Researcher: The target is a bacterial DUF2780 domain-containing protein: MELIETLVSQLGVDNDQAKGGAGLLFKMVKDKLAGGEFSQIVDKVPEVEDMISAAPDVDGGDGGLMGSIGGLMGSLGGNAGALGTLASLAGGFDKLGLDKGMVSKFIPVVIQFVRDKGGDDLMALVQKVFSGDS
The starting nanobody, numbered sequentially along its chain, is: QVQLQESGGGLVQAGGSLRLSCAASGNIFLYPSTGWYRQAPGKEREFVAGITVGDITYYADSVKGRFTISRDNAKNTVYLQMNSLKPEDTAVYYCAVLPSFDFRRRSEDDYWGQGTQVTVSS

In silico complex, binder last:
């Protein structure tokens, strides 16, 4: 799987960390995008669903936490939501044994992978999810 | 959007050194690679050096061993240390962020700085 190999080679993580971290990022993309938009990603990159399934189960609060943060982010106009989303991702990365600074390193690798598979249109969809996260 | 500002150019004698800086702001974490490119008068813009998000570095053969690219993540700044400068290194130097790990692939999604002049006198 090209994404996992790139994450391992560029960032020095192991296969489980790469798959889990990519899974967390795609899970956030799935949660943020409309269903039709996310389906476009799955059409070009069907292994995304497998990666999402490999994301660490951050307990019953993971889905609730992400959903709760997502709802609050919407209420606060998106910018506060980007900060909360970054904090949630950092927590998930920590459970994988990854430094929280790794989130910012995983994101561009994932975006490049999506561009390679789906071109500029798919890249733009994923970029808009993460561009509010800084 | 990403904004890039080069600095550190100038006039230097052959054999001398300069350090270029590329200060970045905005959503720079969306781009896996940062590169330095240069364009001499009447020539095409050419790759000089690049660094990936994983700190893997690449150099054009013409600068290998003389130039060193590095990054300071705390300052969102990429540096190009240029040693043993030659008159043929005279060019406008540009930094760019790239949406890929291929430093020779150009895209409309590349973001470029405005450039800084480096002049190496004999």
């Amino acid at each position: 799987m090209e994404l996992i190999e790139t994450l391992v080679s560029q960032l020095g993580v192991d296969n489980d960390q790469a798959k889990g971290g990519a899974g967390l990022l795609f899970k956030m993309v799935k949660d943020k995008l409309a269903g039709g938009e996310f389906s476009q990603i799955v059409d070009k990159v069907p292994e995304v669903e497998d990666m999402i399934s490999a994301a660490p189960d951050v307990d019953g609060g993971d889905g609730g936490l992400m959903g709760s943060i997502g709802g609050l982010m919407g209420s606060l106009g998106g910018n506060a939501g980007a900060l909360g989303t970054l904090a949630s991702l950092a927590g998930g990365f920590d459970k994988l044994g990854l430094d929280k600074g790794m989130v910012s390193k995983f994101i561009p690798v994932v975006i490049q992978f999506v561009r390679d598979k789906g071109g500029d249109d798919l890249m733009a969809l994923v970029q808009k999810v993460f561009s509010g996260d800084s | 959007q990403v904004q890039l500002q080069e600095s550190g150019g100038g006039l230097v004698q052959a054999g001398g050194s300069l350090r270029l800086s590329c200060a970045a702001s905005g959503n720079i974490f969306l781009y896996p690679s940062t590169g330095w490119y240069r364009q001499a008068p009447g020539k095409e813009r050419e790759f000089v050096a690049g660094i990936t998000v994983g700190d893997i570095t690449y150099y054009a053969d013409s600068v290998k061993g003389r130039f060193t690219i590095s990054r300071d993540n705390a300052k969102n700044t990429v540096y190009l240390q240029m040693n043993s400068l030659k008159p043929e290194d005279t060019a406008v130097y540009y930094c760019a962020v790239l949406p890929s790990f291929d430093f020779r692939r150009r895209s409309e999604d590349d973001y470029w700085g405005q450039g800084t002049q480096v002049t190496v006198s004999s």

Modeller: All structures and outcomes here are computed predictions, unverified by measurement.

Researcher: The first step is Y31->L/T52->P/G54->T in the binder. Y31 in CDR1 grazes target P108 and Q127. In CDR2, T52 hydrogen-bonds to target Q10, and G54 brushes Q10 and L11.

Modeller: Predicted affinity is much lower, with no reliable binding position. Proline lacks threonine's hydrogen-bonding hydroxyl, though any of the substitutions could be responsible.

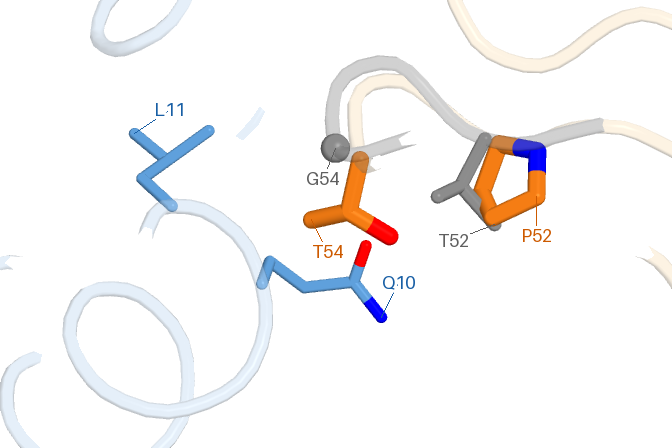
G54->T/T52->P overlaid on the earlier pose near Q10 and L11, with old side chains gray, new ones orange and target residues blue. Throughout, dashed lines are the polar contacts of just the one model drawn; the discussion ignores those that don't recur across predictions.

Researcher: What about Y31->K alone in the starting design, removing that ring near target P108 and Q127?

Modeller: It lowers predicted affinity. Lysine keeps only a faint contact with P108, so a flexible, charged chain seems a poor replacement for the ring.

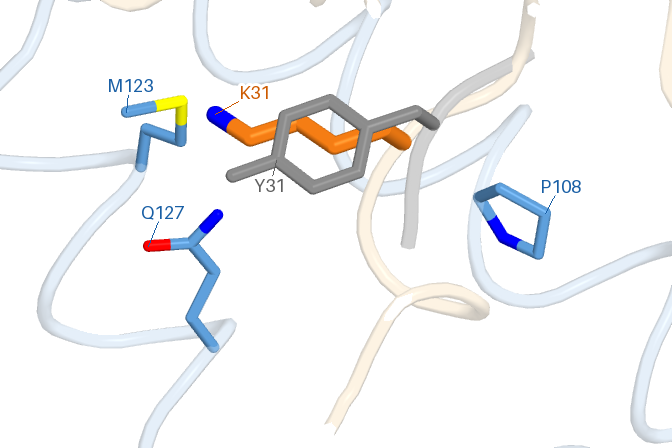
Y31->K beside target P108, M123 and Q127.

Researcher: And L30->H/G54->T? L30 in CDR1 rests against target I111, and G54 lies near Q10 and L11.

Modeller: Predicted affinity falls sharply, and the binder's placement becomes uncertain. Histidine may be too polar for I111, or threonine too bulky for the glycine site.

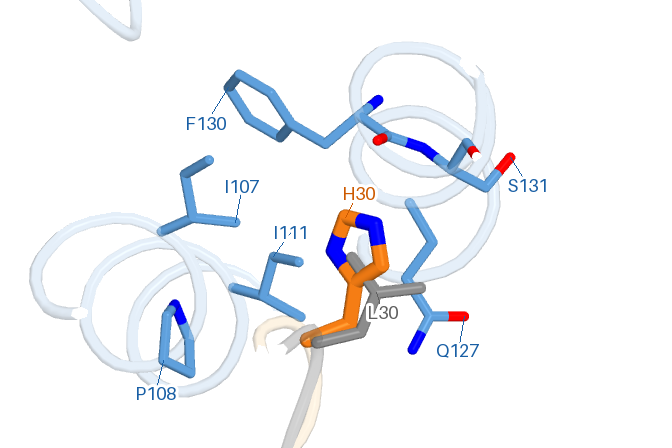
L30->H overlaid on the earlier pose near target I111 and F130.

Researcher: Next is T52->N/F101->D/S107->A. T52 hydrogen-bonds to target Q10. In CDR3, F101 lies against target T6, Q10 and Q112, and S107 hydrogen-bonds to R115.

Modeller: The result is far lower predicted affinity and no dependable pose. A charge replaces an aromatic ring while hydrogen-bonding groups change, so the cause cannot be singled out.

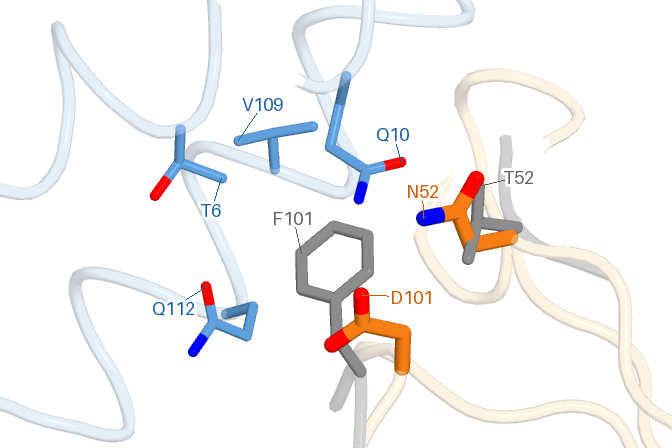
F101->D/T52->N overlaid on the earlier pose near target T6, Q10 and Q112.

Researcher: What does N27->Q/F29->L do in CDR1? N27 skims target S131, and F29 sits against I107 and F130.

Modeller: Predicted affinity is higher, making this the current lead. Q27 lightly reaches target Q127 and S131, L29 meets S104 and I107, and binder D109 gains contact with target R115. Glutamine's longer reach may help, but neither substitution is tested alone.

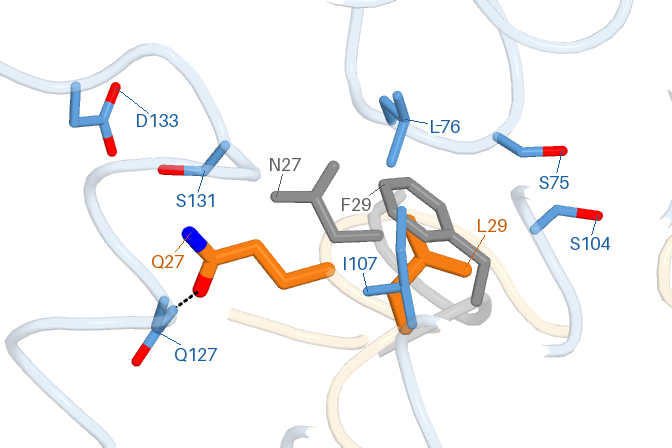
F29->L/N27->Q near target S104, I107, Q127 and S131.

Researcher: Then F101->Y, where the ring now touches target T6, Q10, V109 and Q112?

Modeller: Predicted affinity drops. Tyrosine keeps the other neighbours but loses V109, suggesting that its hydroxyl fits this partly nonpolar spot less well.

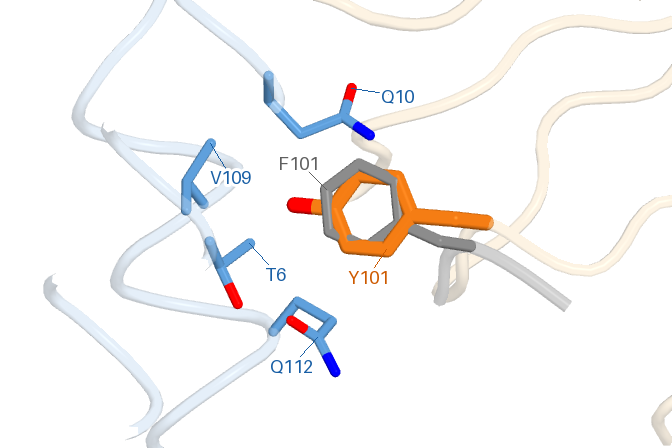
F101->Y among target T6, Q10, V109 and Q112.

Researcher: Consider L29->F/F101->L/D109->S. L29 touches target S104 and I107, and F101 touches T6, Q10, V109 and Q112. Binder D109 in CDR3 forms a salt bridge with target R115 but lies near the like-charged D120.

Modeller: This becomes the current lead, with higher predicted affinity. F29 regains target F130, L101 holds Q10 and Q112, and S109 has no steady partner. Binder L30 loses contact with target Q127. Restored aromatic packing or relief of charge repulsion could outweigh the lost salt bridge.

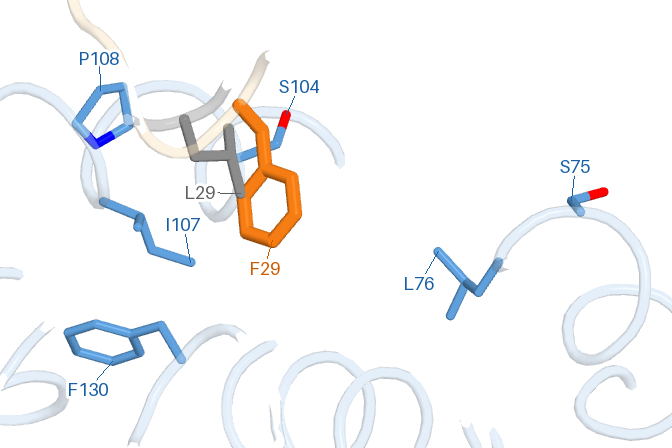
L29->F near target I107 and F130.

Researcher: How about L30->Q/S100->Y? L30 nestles against target I111 and F130, while S100 in CDR3 just reaches Q112 and R115.

Modeller: Predicted affinity is much lower despite new contacts. Q30 keeps I111 and hydrogen-bonds to target Q127, Y100 leans on Q112, and binder L101's backbone bonds to Q112. Q30 loses F130, however, and polar contacts may not repay that hydrophobic loss.

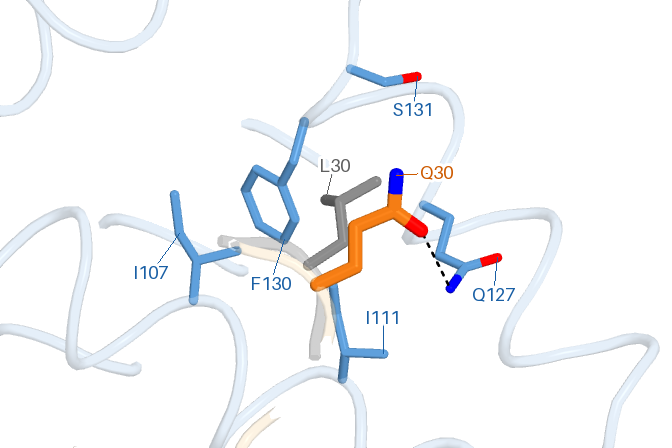
L30->Q near target I111, Q127 and F130.

Researcher: And F29->L/G54->L? F29 contacts target I107 and F130, and G54 brushes Q10 and L11.

Modeller: There is a large fall in predicted affinity, with no settled pose. L29 appeared in an earlier lead, so crowding at position 54 is the likelier explanation, though unproven.

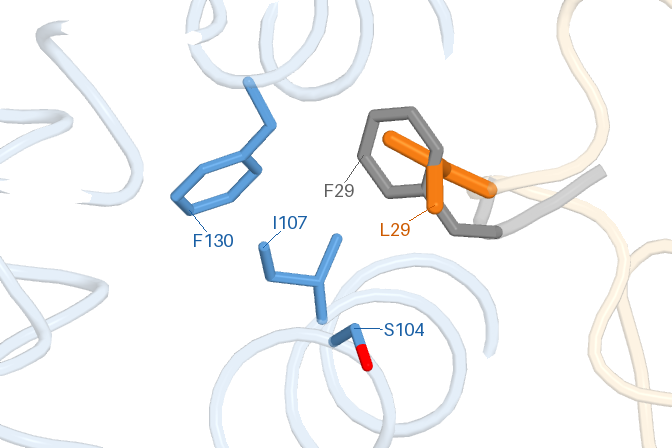
F29->L overlaid on the earlier pose near target S104, I107 and F130.

Researcher: What about L101->N, where leucine lies against target Q10 and Q112?

Modeller: Predicted affinity is far lower. Asparagine only grazes those glutamines, and binder T52 loses its hydrogen bond to Q10. A nonpolar side chain here probably helps hold Q10 in place for CDR2.

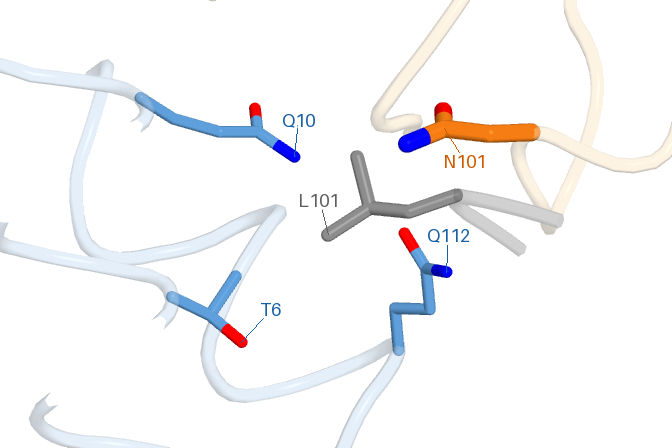
L101->N near target T6, Q10 and Q112.

Researcher: Next comes G54->E/S100->N. G54 is lightly in touch with target Q10 and L11, and S100 with Q112 and R115.

Modeller: Predicted affinity plunges, and no trustworthy pose emerges. Every replacement of G54 has accompanied a large loss, hinting at tight space or a backbone that needs glycine, but always alongside other substitutions.

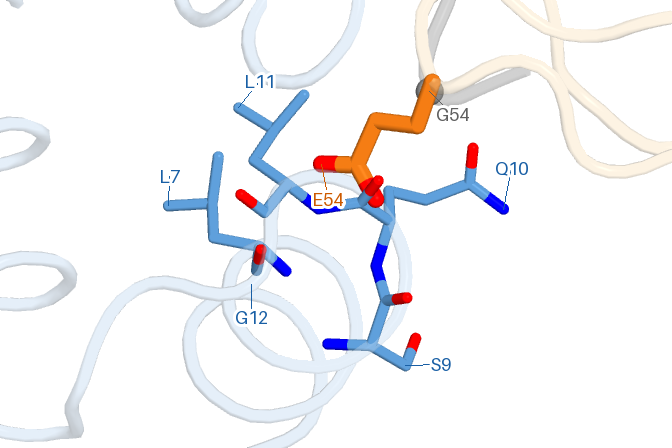
G54->E overlaid on the earlier pose near target Q10 and L11.

Researcher: And F29->L/T52->D? F29 meets target I107 and F130, while T52 touches and hydrogen-bonds to Q10.

Modeller: The binder has much lower predicted affinity and no clear placement. Since L29 was once tolerated, I suspect aspartate cannot reproduce threonine's fit against Q10.

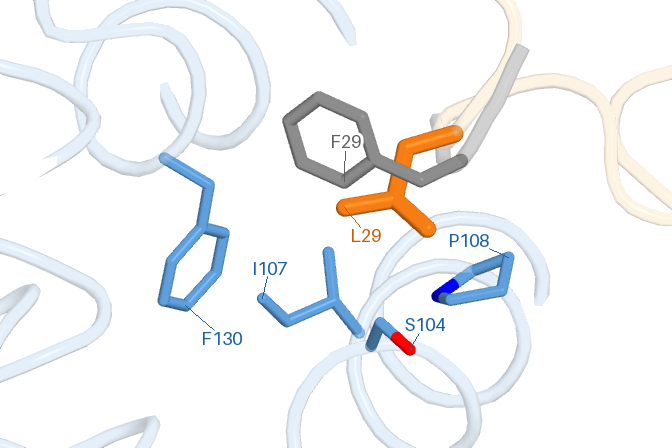
F29->L overlaid on the earlier pose near target I107, P108 and F130.

Researcher: What happens with P32->Y? This CDR1 proline rests on target P108 and Q112.

Modeller: Predicted affinity is far lower, and the pose is uncertain. Tyrosine may be too large here, and it gives up proline's restraint on the loop.

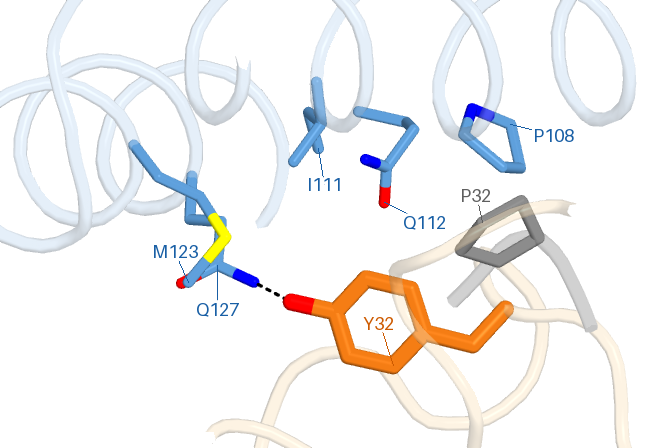
P32->Y near target P108, I111 and Q112.

Researcher: And V53->A in CDR2, where valine sits against target K105 and P108?

Modeller: Trimming it greatly lowers predicted affinity and leaves no reliable pose. Valine's branches probably provide nonpolar contact with the proline ring and lysine's carbon chain that alanine cannot.

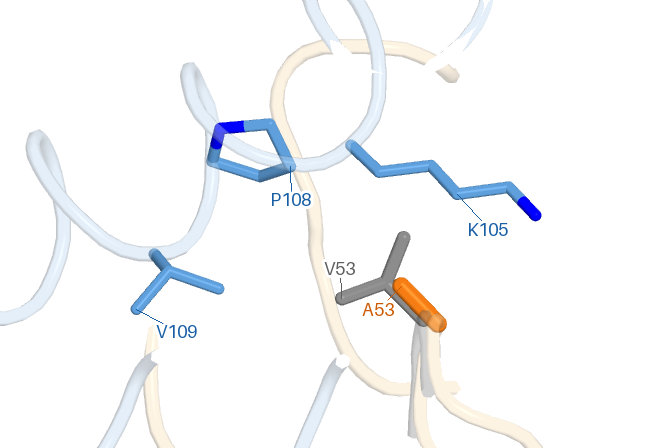
V53->A overlaid on the earlier pose near target K105, P108 and V109.

Researcher: What about L30->N, replacing the leucine against target I111 and F130?

Modeller: Predicted affinity is much lower. Like glutamine, asparagine keeps I111 but trades F130 for Q127. As a lone substitution, it supports a need for hydrophobic character at position 30.

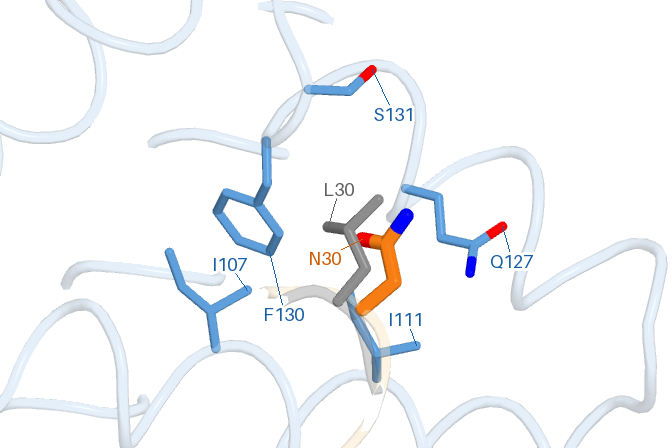
L30->N near target I111, Q127 and F130.

Researcher: And Y31->R? In the current lead, the tyrosine lies against target M123.

Modeller: A steep drop in predicted affinity follows, without a dependable pose. As with lysine, a positive charge seems to suit this surface less than an aromatic ring does.

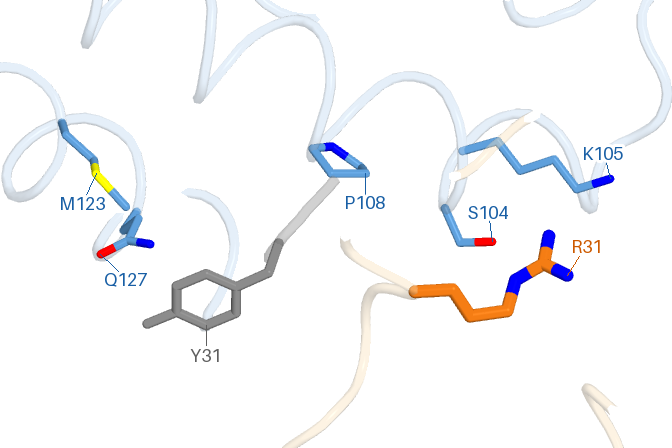
Y31->R overlaid on the earlier pose near target P108, M123 and Q127.

Researcher: What does P99->A do? This CDR3 proline contacts target R115 and M123.

Modeller: Predicted affinity rises, and this is now the current lead. A99 keeps only M123, but binder I28 and F29 gain backbone hydrogen bonds with the backbone of target S75, and binder Y31 bonds to target Q127. Removing the rigid ring may let CDR1 settle closer, though local contacts alone do not explain the gain.

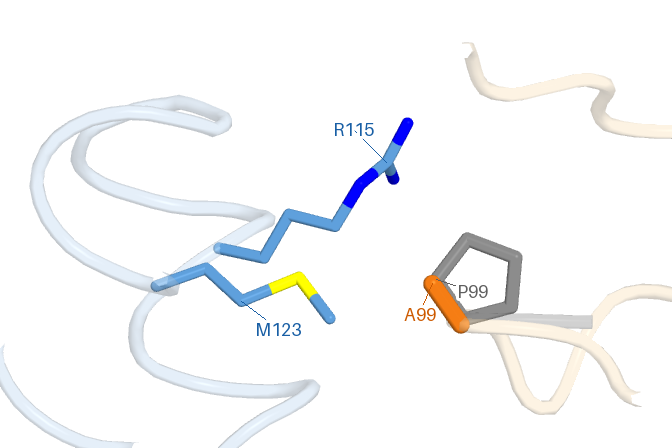
P99->A near target R115 and M123.

Researcher: And Y31->K/S109->L? Y31 touches target M123 and hydrogen-bonds to Q127, while binder S109 now also touches M123.

Modeller: Predicted affinity is far lower, and the placement is unresolved. Losing tyrosine's ring and hydroxyl fits the earlier losses at position 31, so leucine's own effect is unknown.

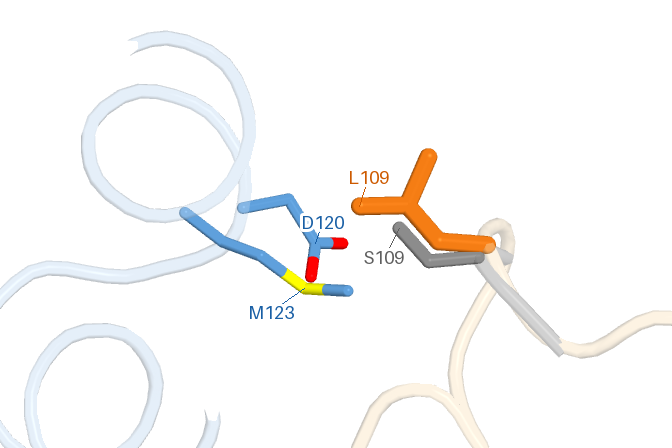
S109->L overlaid on the earlier pose near target D120 and M123.

Researcher: Which design is best overall?

Modeller: The one carrying N27->Q/P99->A/F101->L/D109->S, with a confidently modelled interface and far higher predicted affinity than the start: QVQLQESGGGLVQAGGSLRLSCAASGQIFLYPSTGWYRQAPGKEREFVAGITVGDITYYADSVKGRFTISRDNAKNTVYLQMNSLKPEDTAVYYCAVLASLDFRRRSESDYWGQGTQVTVSS

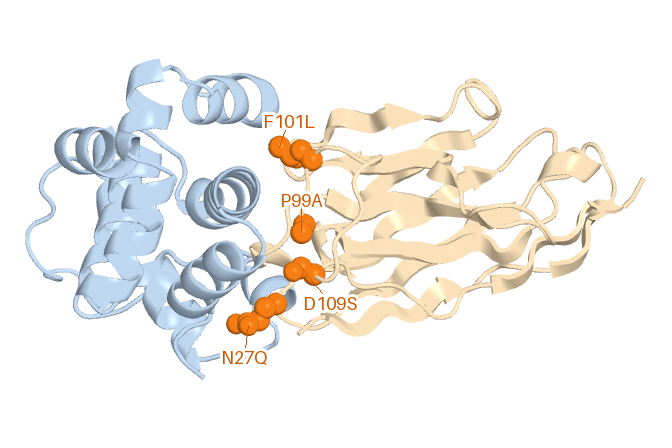
The whole final complex, with the target pale blue, the binder pale orange and side chains that differ from the start as orange spheres.

Researcher: What does this target want from a binder?

Modeller: The predictions favor a nonpolar CDR1 against its helices: binder F29 on target I107 and F130, L30 on I111, and compact P32 on P108. Binder Y31 supplies a ring for target M123 and a hydrogen bond for Q127. Nearby, Q27 meets target S131, and the CDR1 backbone bonds to S75 and G77.

In CDR2, they favor T52's hydroxyl at target Q10, branched V53 against K105 and P108, and probably glycine at 54. In CDR3, they favor alanine over proline at 99 and leucine or phenylalanine at 101. Serine at 109 may help by sparing target D120 a like charge, while binder S107 hydrogen-bonds to target R115 and D120, and R105 pairs with target D116.

The substitutions to avoid, by these predictions, are polar residues at 30 or 101, positive charges at 31, a large ring at 32 and a smaller side chain at 53.